Researcher: What is the target, and where does the antibody meet it?

Modeller: It is CD44, a cell-surface receptor for hyaluronan. The modelled site covers a helical stretch and neighbouring strands and loops. All structures and outcomes here come from computer prediction, not from experiment.

Researcher: The target sequence is: MTGSMVTDKRLKDLNITCRYGGVFHVEKNGRYSISRTEAADLCKAFNSTLPTMAQMEKALSIGFETCRYGFIEGHVVIPRIHPNSICAANNTGVYILTSNTSQYDTYCFNASAPPEEDCTSVTQLPNAFEGPITIMT

The starting antibody Fv is: VH: QVQLQESGPGLVAPSQSLSITCTVSGFSLTNNPVNWVRQPPGKGLEWLGMIWSDGDTYYNSALKSRLSISKDNSKSQVFLKMNSLHTDDTARYYCARKGGGATAYWGQGTTLTVSS VL: DIVLTQSPASLSASVGETVTITCRASGNVKKFLAWYQQKQGKSPQLLVYYANLLGDGVPSRFSGSGSGTQYSLKINSLQPEDFGSYYCQHDYAYRYTFGGGTKLEIK

Computed backbone of the complex, before any changes:
Amino acid sequence: MTGSMVTDKRLKDLNITCRYGGVFHVEKNGRYSISRTEAADLCKAFNSTLPTMAQMEKALSIGFETCRYGFIEGHVVIPRIHPNSICAANNTGVYILTSNTSQYDTYCFNASAPPEEDCTSVTQLPNAFEGPITIMT
Amino acid sequence: QVQLQESGPGLVAPSQSLSITCTVSGFSLTNNPVNWVRQPPGKGLEWLGMIWSDGDTYYNSALKSRLSISKDNSKSQVFLKMNSLHTDDTARYYCARKGGGATAYWGQGTTLTVSS
Amino acid sequence: DIVLTQSPASLSASVGETVTITCRASGNVKKFLAWYQQKQGKSPQLLVYYANLLGDGVPSRFSGSGSGTQYSLKINSLQPEDFGSYYCQHDYAYRYTFGGGTKLEIK
Repeated sequence: MTGSMVTDKRLKDLNITCRYGGVFHVEKNGRYSISRTEAADLCKAFNSTLPTMAQMEKALSIGFETCRYGFIEGHVVIPRIHPNSICAANNTGVYILTSNTSQYDTYCFNASAPPEEDCTSVTQLPNAFEGPITIMT
Repeated sequence: QVQLQESGPGLVAPSQSLSITCTVSGFSLTNNPVNWVRQPPGKGLEWLGMIWSDGDTYYNSALKSRLSISKDNSKSQVFLKMNSLHTDDTARYYCARKGGGATAYWGQGTTLTVSS
Repeated sequence: DIVLTQSPASLSASVGETVTITCRASGNVKKFLAWYQQKQGKSPQLLVYYANLLGDGVPSRFSGSGSGTQYSLKINSLQPEDFGSYYCQHDYAYRYTFGGGTKLEIK
């Protein structure tokens, strides 16, 4: 179904991480390019929702960290275990970005995922968007 | 500045219930979990339980049947309740926020004595 | 149900010595192992988190190591202010326990 004709046959490269208690990171096209309104729909394509703060805190507590800002419910965050000057300015924990009117990556939560670290590949999802999608892990 | 302060009854009789309040400042309970820990006189630390930012709770399995943790985000307060007290529950009770790594914040603790 | 076994239960050492305290977990805690110092009459203070990362403001003479079920805290060049009690604590996967503690006395 090509819903809209000038709509999008452009390739979308989605890079995802391992899931930690169902929480994972999604990057679109190798750069910060996801809007807040798009983030929820993107997670839906992975049978997932935006994480709550508590779900992100639980993921951090079992090993989840990134060096990328992404949406969760109500915030833009980066989970940090190791202090690093180029990742949230050496902050640790679930660092909350105080100004967040731009585009970022997103985090997603899959309630059906294993309760701990899951680094298995994701090889298929229903394509909820027009055009081809490549999922990289 | 991040602060946690416990307040409680000090002395309680056996078989009664305990209620201790942790009042926090300098951080939001909607973004931070809080833990309860106790220490009997001359003994080690014992984790009691925690409340997550969304209100979900976890408890020490040995004490779970007697414990209840709740909070009021708008008052910046976390509550510990413990039923069916006995003299072994005599201890200093702490609330603590373990930040997401490099920092941990503890209250001063409040002493509970269980005695007839 | 993870039990942390700390050893030794007490330790005496002289200023300037290097001491090591160990913590054995009954199951894999995947480096989610912290060390606390507690001075008499005071609240515990974080020394190490995630097995080997120093807490804020902690002197570099403290170091942690380990993985899986075996962890240690090392104090190089012991100072008079280092006496007190030391506790390991795991916080993996919503389960928290403390080790039994180690009392460190300075000769």

H: and L: mark its heavy and light chains, and unprefixed residues belong to the target. Numbering is sequential along each chain. The best design so far is our template. How does it fare with valine in place of H:Ala102 and tryptophan in place of L:Tyr50?

Modeller: That candidate ranks lower. In CDR-H3, the backbone of H:Ala102 hydrogen-bonds to Thr92, whereas valine makes no steady contact. In CDR-L2, tryptophan lies against Ile81 and His82 just as tyrosine does, so the larger ring finds no new partner. Either replacement could be responsible, and the template stays.

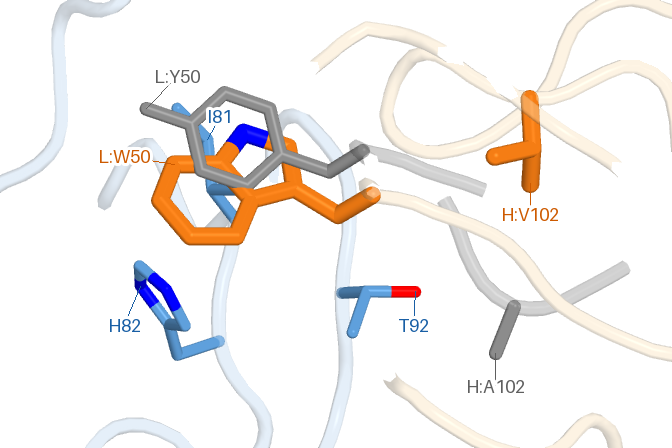
Tryptophan in place of L:Tyr50 and valine in place of H:Ala102 near Ile81, His82 and Thr92, with old side chains gray, new ones orange and target residues blue. In every panel, a dashed line is a polar contact in that particular model; a bond that most other predictions lack is treated as absent in the text.

Researcher: What about glutamate in place of H:Asp54 and isoleucine in place of L:Tyr94?

Modeller: It comes out far behind in the prediction. In the template, H:Asp54 of CDR-H2 rests against Ala54, and L:Tyr94 of CDR-L3 against Lys58. The candidate cannot be placed reliably on the target, so its contacts are unknown. A longer acid or the loss of the ring might disturb the fit along the helix.

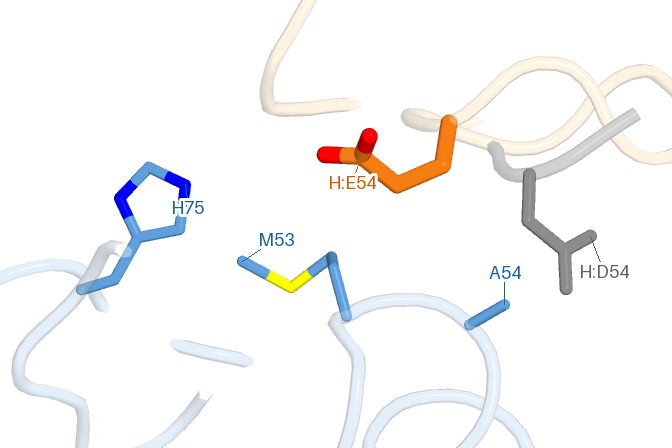
Glutamate in place of H:Asp54, with Met53, Ala54 and His75.

Researcher: And tyrosine in place of H:Ser53, with lysine in place of H:Tyr58?

Modeller: Predicted affinity is much lower. Within the template's CDR-H2, H:Ser53 hydrogen-bonds to Glu57 and H:Tyr58 grazes Lys58. The new binding arrangement is uncertain. Tyrosine may be too bulky for the serine's space, and lysine may be repelled by Lys58.

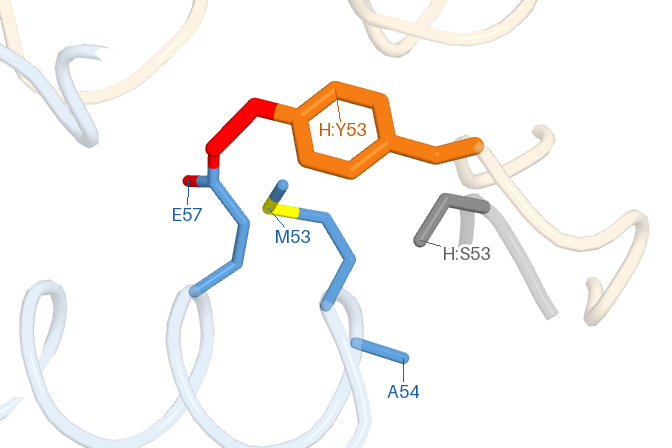
Tyrosine in place of H:Ser53, with Met53, Ala54 and Glu57.

Researcher: What does valine in place of H:Gly101 do?

Modeller: This candidate is expected to be a stronger binder and becomes the template. The CDR-H3 glycine only brushes Thr92, while valine packs against Ile81. The hydrogen bond from H:Ala102 to Thr92 disappears, so the new hydrophobic contact apparently outweighs it.

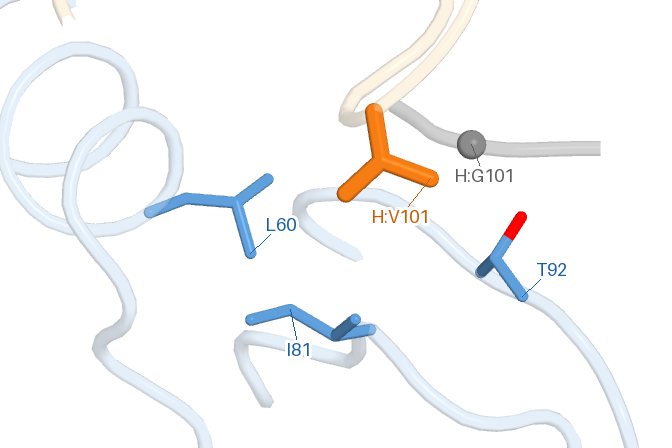
Valine in place of H:Gly101, with Leu60, Ile81 and Thr92.

Researcher: How about phenylalanine in place of H:Trp52 and alanine in place of L:Tyr96?

Modeller: The pair ranks higher, and both replacements carry forward. Phenylalanine in CDR-H2 lies against Glu57 and Lys58 as tryptophan does, so a smaller ring seems sufficient. Neither residue at L:96, in CDR-L3, touches the target steadily. The contacts leave the gain unexplained.

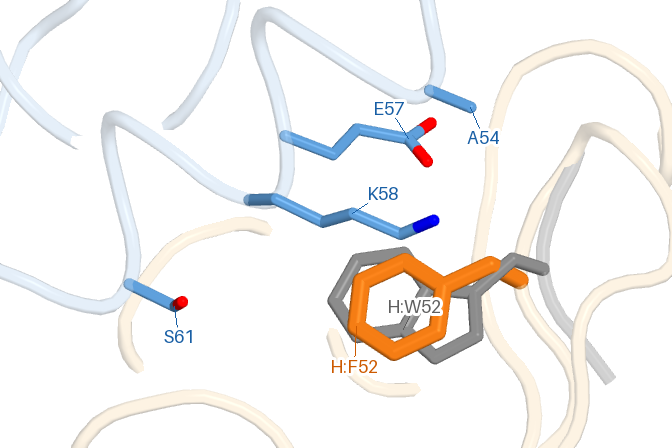
Phenylalanine in place of H:Trp52, with Ala54, Glu57, Lys58 and Ser61.

Researcher: What happens with leucine in place of H:Asn31?

Modeller: Predicted affinity is about the same. This CDR-H1 asparagine touches Ile96, and leucine reaches Met53 and His75 as well. A hydrophobic side chain suits that patch chemically, but broader contact brings no clear benefit, and the template is unchanged.

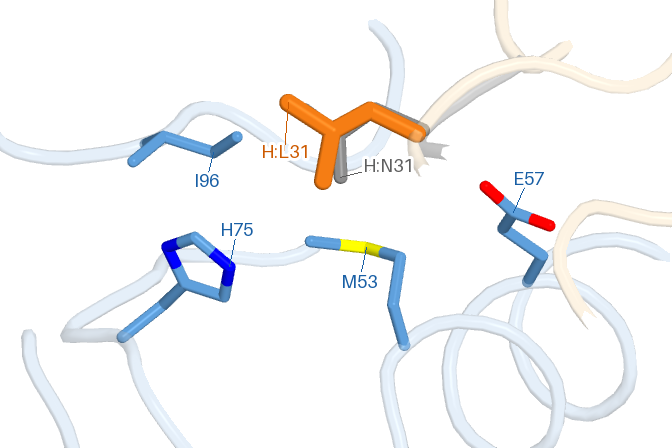
Leucine in place of H:Asn31, with Met53, Glu57, His75 and Ile96.

Researcher: Consider valine in place of L:Phe32, leucine in place of L:Tyr92 and phenylalanine in place of L:Ala93.

Modeller: That candidate is far inferior by the score. L:Phe32, in CDR-L1, covers Ser61, Ile62 and Gly63, whereas valine hardly reaches Ser61. In CDR-L3, leucine retains the tyrosine's contact with Ile62 but cannot make its hydrogen bond to Glu116. L:Phe93 meets Ile62 and Glu116 but loses the alanine's backbone hydrogen bond with Ser61.

Elsewhere, L:Lys30 gains a salt bridge to Glu116 and L:Leu53 a contact with Ile81, while H:Asp54 loses its salt bridge to Lys58. The weakened hold on the helix probably matters most.

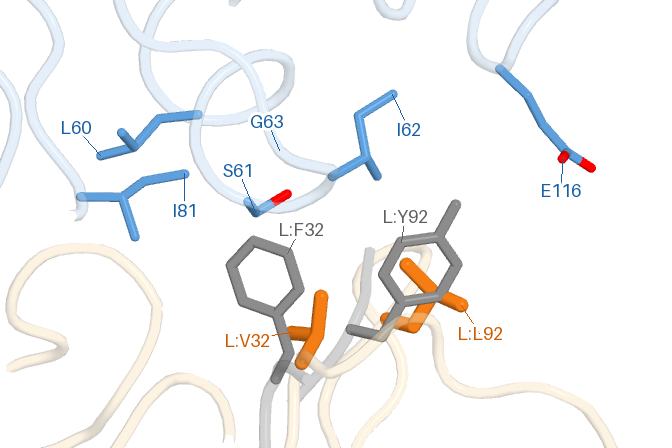
Valine in place of L:Phe32 and leucine in place of L:Tyr92, with Ser61, Ile62, Gly63 and Glu116.

Researcher: What if leucine in place of H:Asn31 comes with asparagine in place of L:Asp91?

Modeller: Together they come out ahead in the prediction and form the new template. Leucine trades the asparagine's contact with Ile96 for Met53 and His75, and H:Ser53 loses its hydrogen bond to Glu57. At L:91, in CDR-L3, both residues merely skim Ser61. Since leucine alone makes little difference, the gain seems to need L:Asn91, alone or in combination. Removing a charge at the interface may help, though the contacts do not show how.

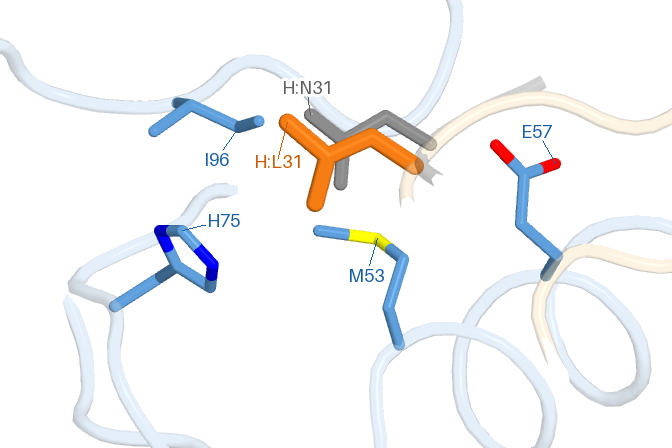
Leucine in place of H:Asn31, with Met53, Glu57, His75 and Ile96.

Researcher: And glycine in place of H:Ala104?

Modeller: It ranks about level with the template, which stays. Neither residue at this CDR-H3 position has a lasting contact with the target, so the methyl group appears to matter little.

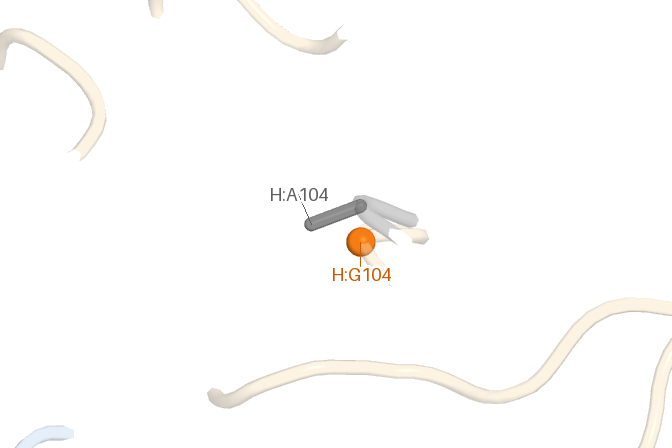
Glycine in place of H:Ala104, with no target residue close enough to be drawn.

Researcher: What about lysine in place of H:Gly100, tyrosine in place of H:Val101 and aspartate in place of L:Tyr94?

Modeller: This is expected to be a much weaker binder. In the template, H:Gly100 sits lightly beside Thr92 and Gly93, H:Val101 packs against Leu60 and Ile81, and L:Tyr94 against Lys58. No dependable arrangement emerges for the candidate. Two large side chains may crowd CDR-H3, although the aspartate could also contribute.

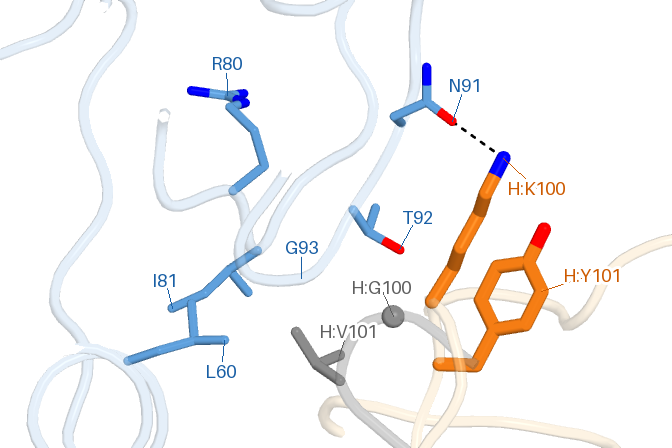
Tyrosine in place of H:Val101 and lysine in place of H:Gly100, with Leu60, Ile81, Thr92 and Gly93.

Researcher: Take leucine in place of H:Pro33, tryptophan in place of L:Leu53 and glutamine in place of L:Tyr94.

Modeller: The candidate is superior by the score, and all three enter the template. In CDR-H1, leucine gives up the proline's contact with Glu57. In CDR-L2, L:Leu53 touches His82 and Pro83, while tryptophan rests on Pro83 alone. Glutamine keeps the contact with Lys58, so a ring is not essential there.

H:Phe52 also gains Ala54, and the framework residue L:Tyr49 gains Pro83, while H:Val101 loses Leu60 and L:Tyr92 its hydrogen bond to Glu116. Aromatic rings pack well against proline, which may help, but no single replacement can be credited.

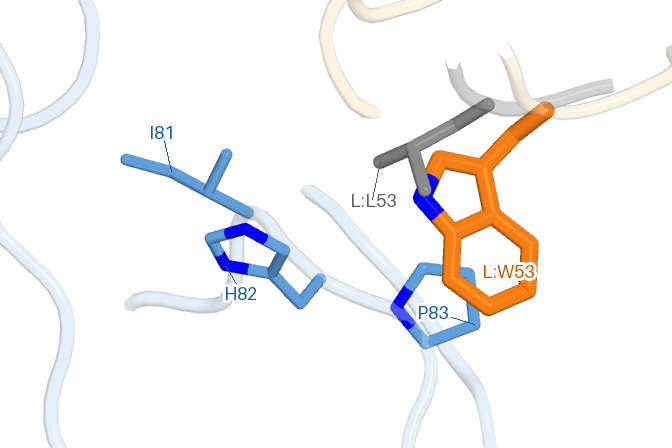
Tryptophan in place of L:Leu53, with Ile81, His82 and Pro83.

Researcher: How do tyrosine in place of L:Phe32 and proline in place of L:Gln94 fare?

Modeller: They rank far lower. Tyrosine still covers Ser61, Ile62 and Gly63 and adds hydrogen bonds to the backbone of Leu60 and Gly63, but loses the phenylalanine's contact with Ile81. Proline leaves Lys58 and only grazes Ser61. The hydrogen bond from L:Ala93 to Ser61 and the salt bridge from H:Asp54 to Lys58 both go. Proline may distort CDR-L3, or the added hydroxyl may shift the fit.

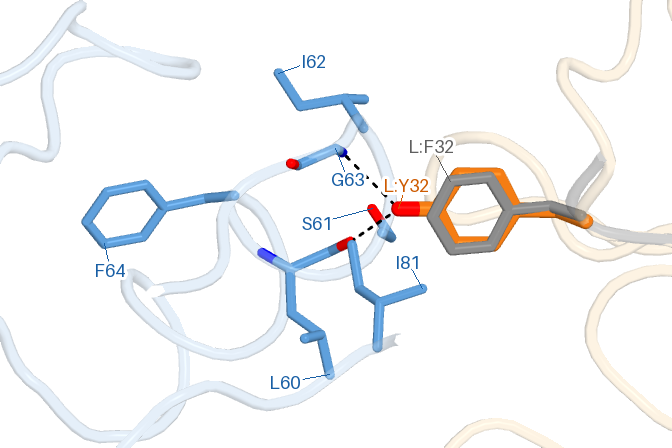
Tyrosine in place of L:Phe32, with Leu60, Ser61, Ile62, Gly63 and Ile81.

Researcher: And glutamine in place of L:Phe32, histidine in place of L:Tyr49 and alanine in place of L:Asn91?

Modeller: Predicted affinity is far lower. Glutamine hydrogen-bonds to the backbone of Ser61 and keeps Ile81, but no longer packs over Ser61, Ile62 and Gly63. Histidine makes only glancing contact with Pro83 and Thr92, where tyrosine lies against Pro83. Alanine, like asparagine, skims Ser61. H:Lys98 loses its salt bridge to Glu57, and L:Ala93 its hydrogen bond to Ser61. The new polar contact seems a poor exchange for these losses.

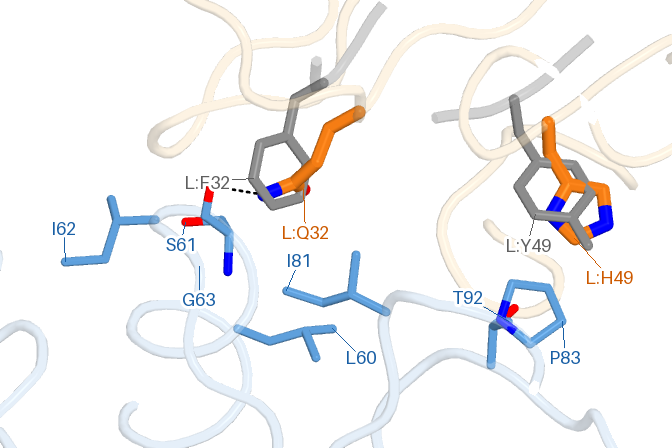
Glutamine in place of L:Phe32 and histidine in place of L:Tyr49, with Ser61, Ile62, Ile81 and Pro83.

Researcher: What about valine in place of H:Phe52?

Modeller: It comes out behind in the prediction. Phenylalanine spans Ala54, Glu57 and Lys58, while valine scarcely reaches the first two. H:Leu33 and H:Ser53 pick up Glu57, and L:Trp53 picks up His82, but H:Leu31 loses Met53 and His75, and H:Ser53 its hydrogen bond to the Ala54 backbone. Since tryptophan and phenylalanine both pack here, valine is probably too small.

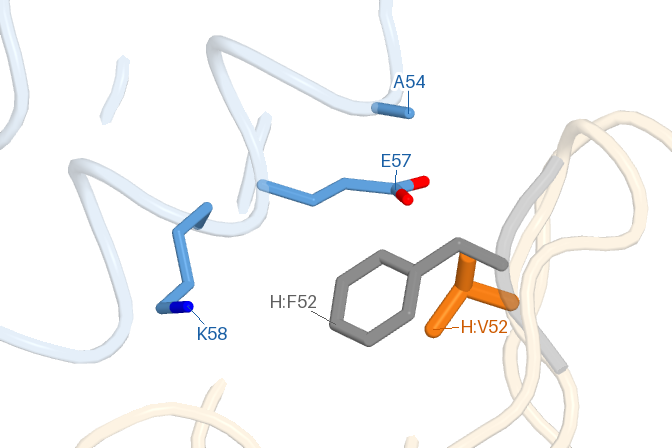
Valine in place of H:Phe52, with Ala54, Glu57 and Lys58.

Researcher: Which design is best overall?

Modeller: The current template, which ranks far higher than the start and has a confidently predicted interface. It carries H:Leu31, H:Leu33, H:Phe52, H:Val101, L:Trp53, L:Asn91, L:Gln94 and L:Ala96.

Its sequence is: VH: QVQLQESGPGLVAPSQSLSITCTVSGFSLTLNLVNWVRQPPGKGLEWLGMIFSDGDTYYNSALKSRLSISKDNSKSQVFLKMNSLHTDDTARYYCARKGGVATAYWGQGTTLTVSS VL: DIVLTQSPASLSASVGETVTITCRASGNVKKFLAWYQQKQGKSPQLLVYYANWLGDGVPSRFSGSGSGTQYSLKINSLQPEDFGSYYCQHNYAQRATFGGGTKLEIK

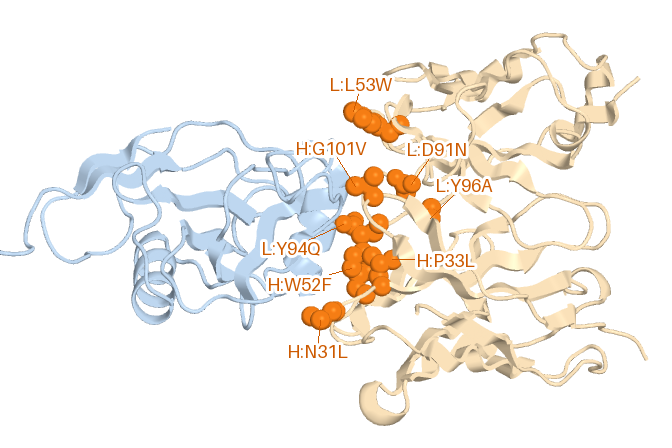
The final complex, with the target pale blue, the binder pale orange and side chains that differ from the start as orange spheres.

Researcher: So what does this target want from a binder?

Modeller: Along the helix, the predictions favor an aromatic ring at H:52, phenylalanine at L:32, and the backbone hydrogen bonding of L:Ala93 to Ser61. Complementary charges surround these: H:Asp54 and H:Asp56 pair with Lys58, and H:Lys98 with Glu57. Beside the helix, they favor a compact hydrophobic side chain at H:101 against Ile81, with L:Tyr49, L:Tyr50 and L:Trp53 covering the loop from Ile81 to Pro83. Neutral amides suit L:91 and L:94 in the best design.

They disfavor shrinking H:52 to valine. With less certainty, because those replacements come in groups, they also disfavor replacing L:Phe32, adding bulk at H:53 or H:100, and putting proline at L:94.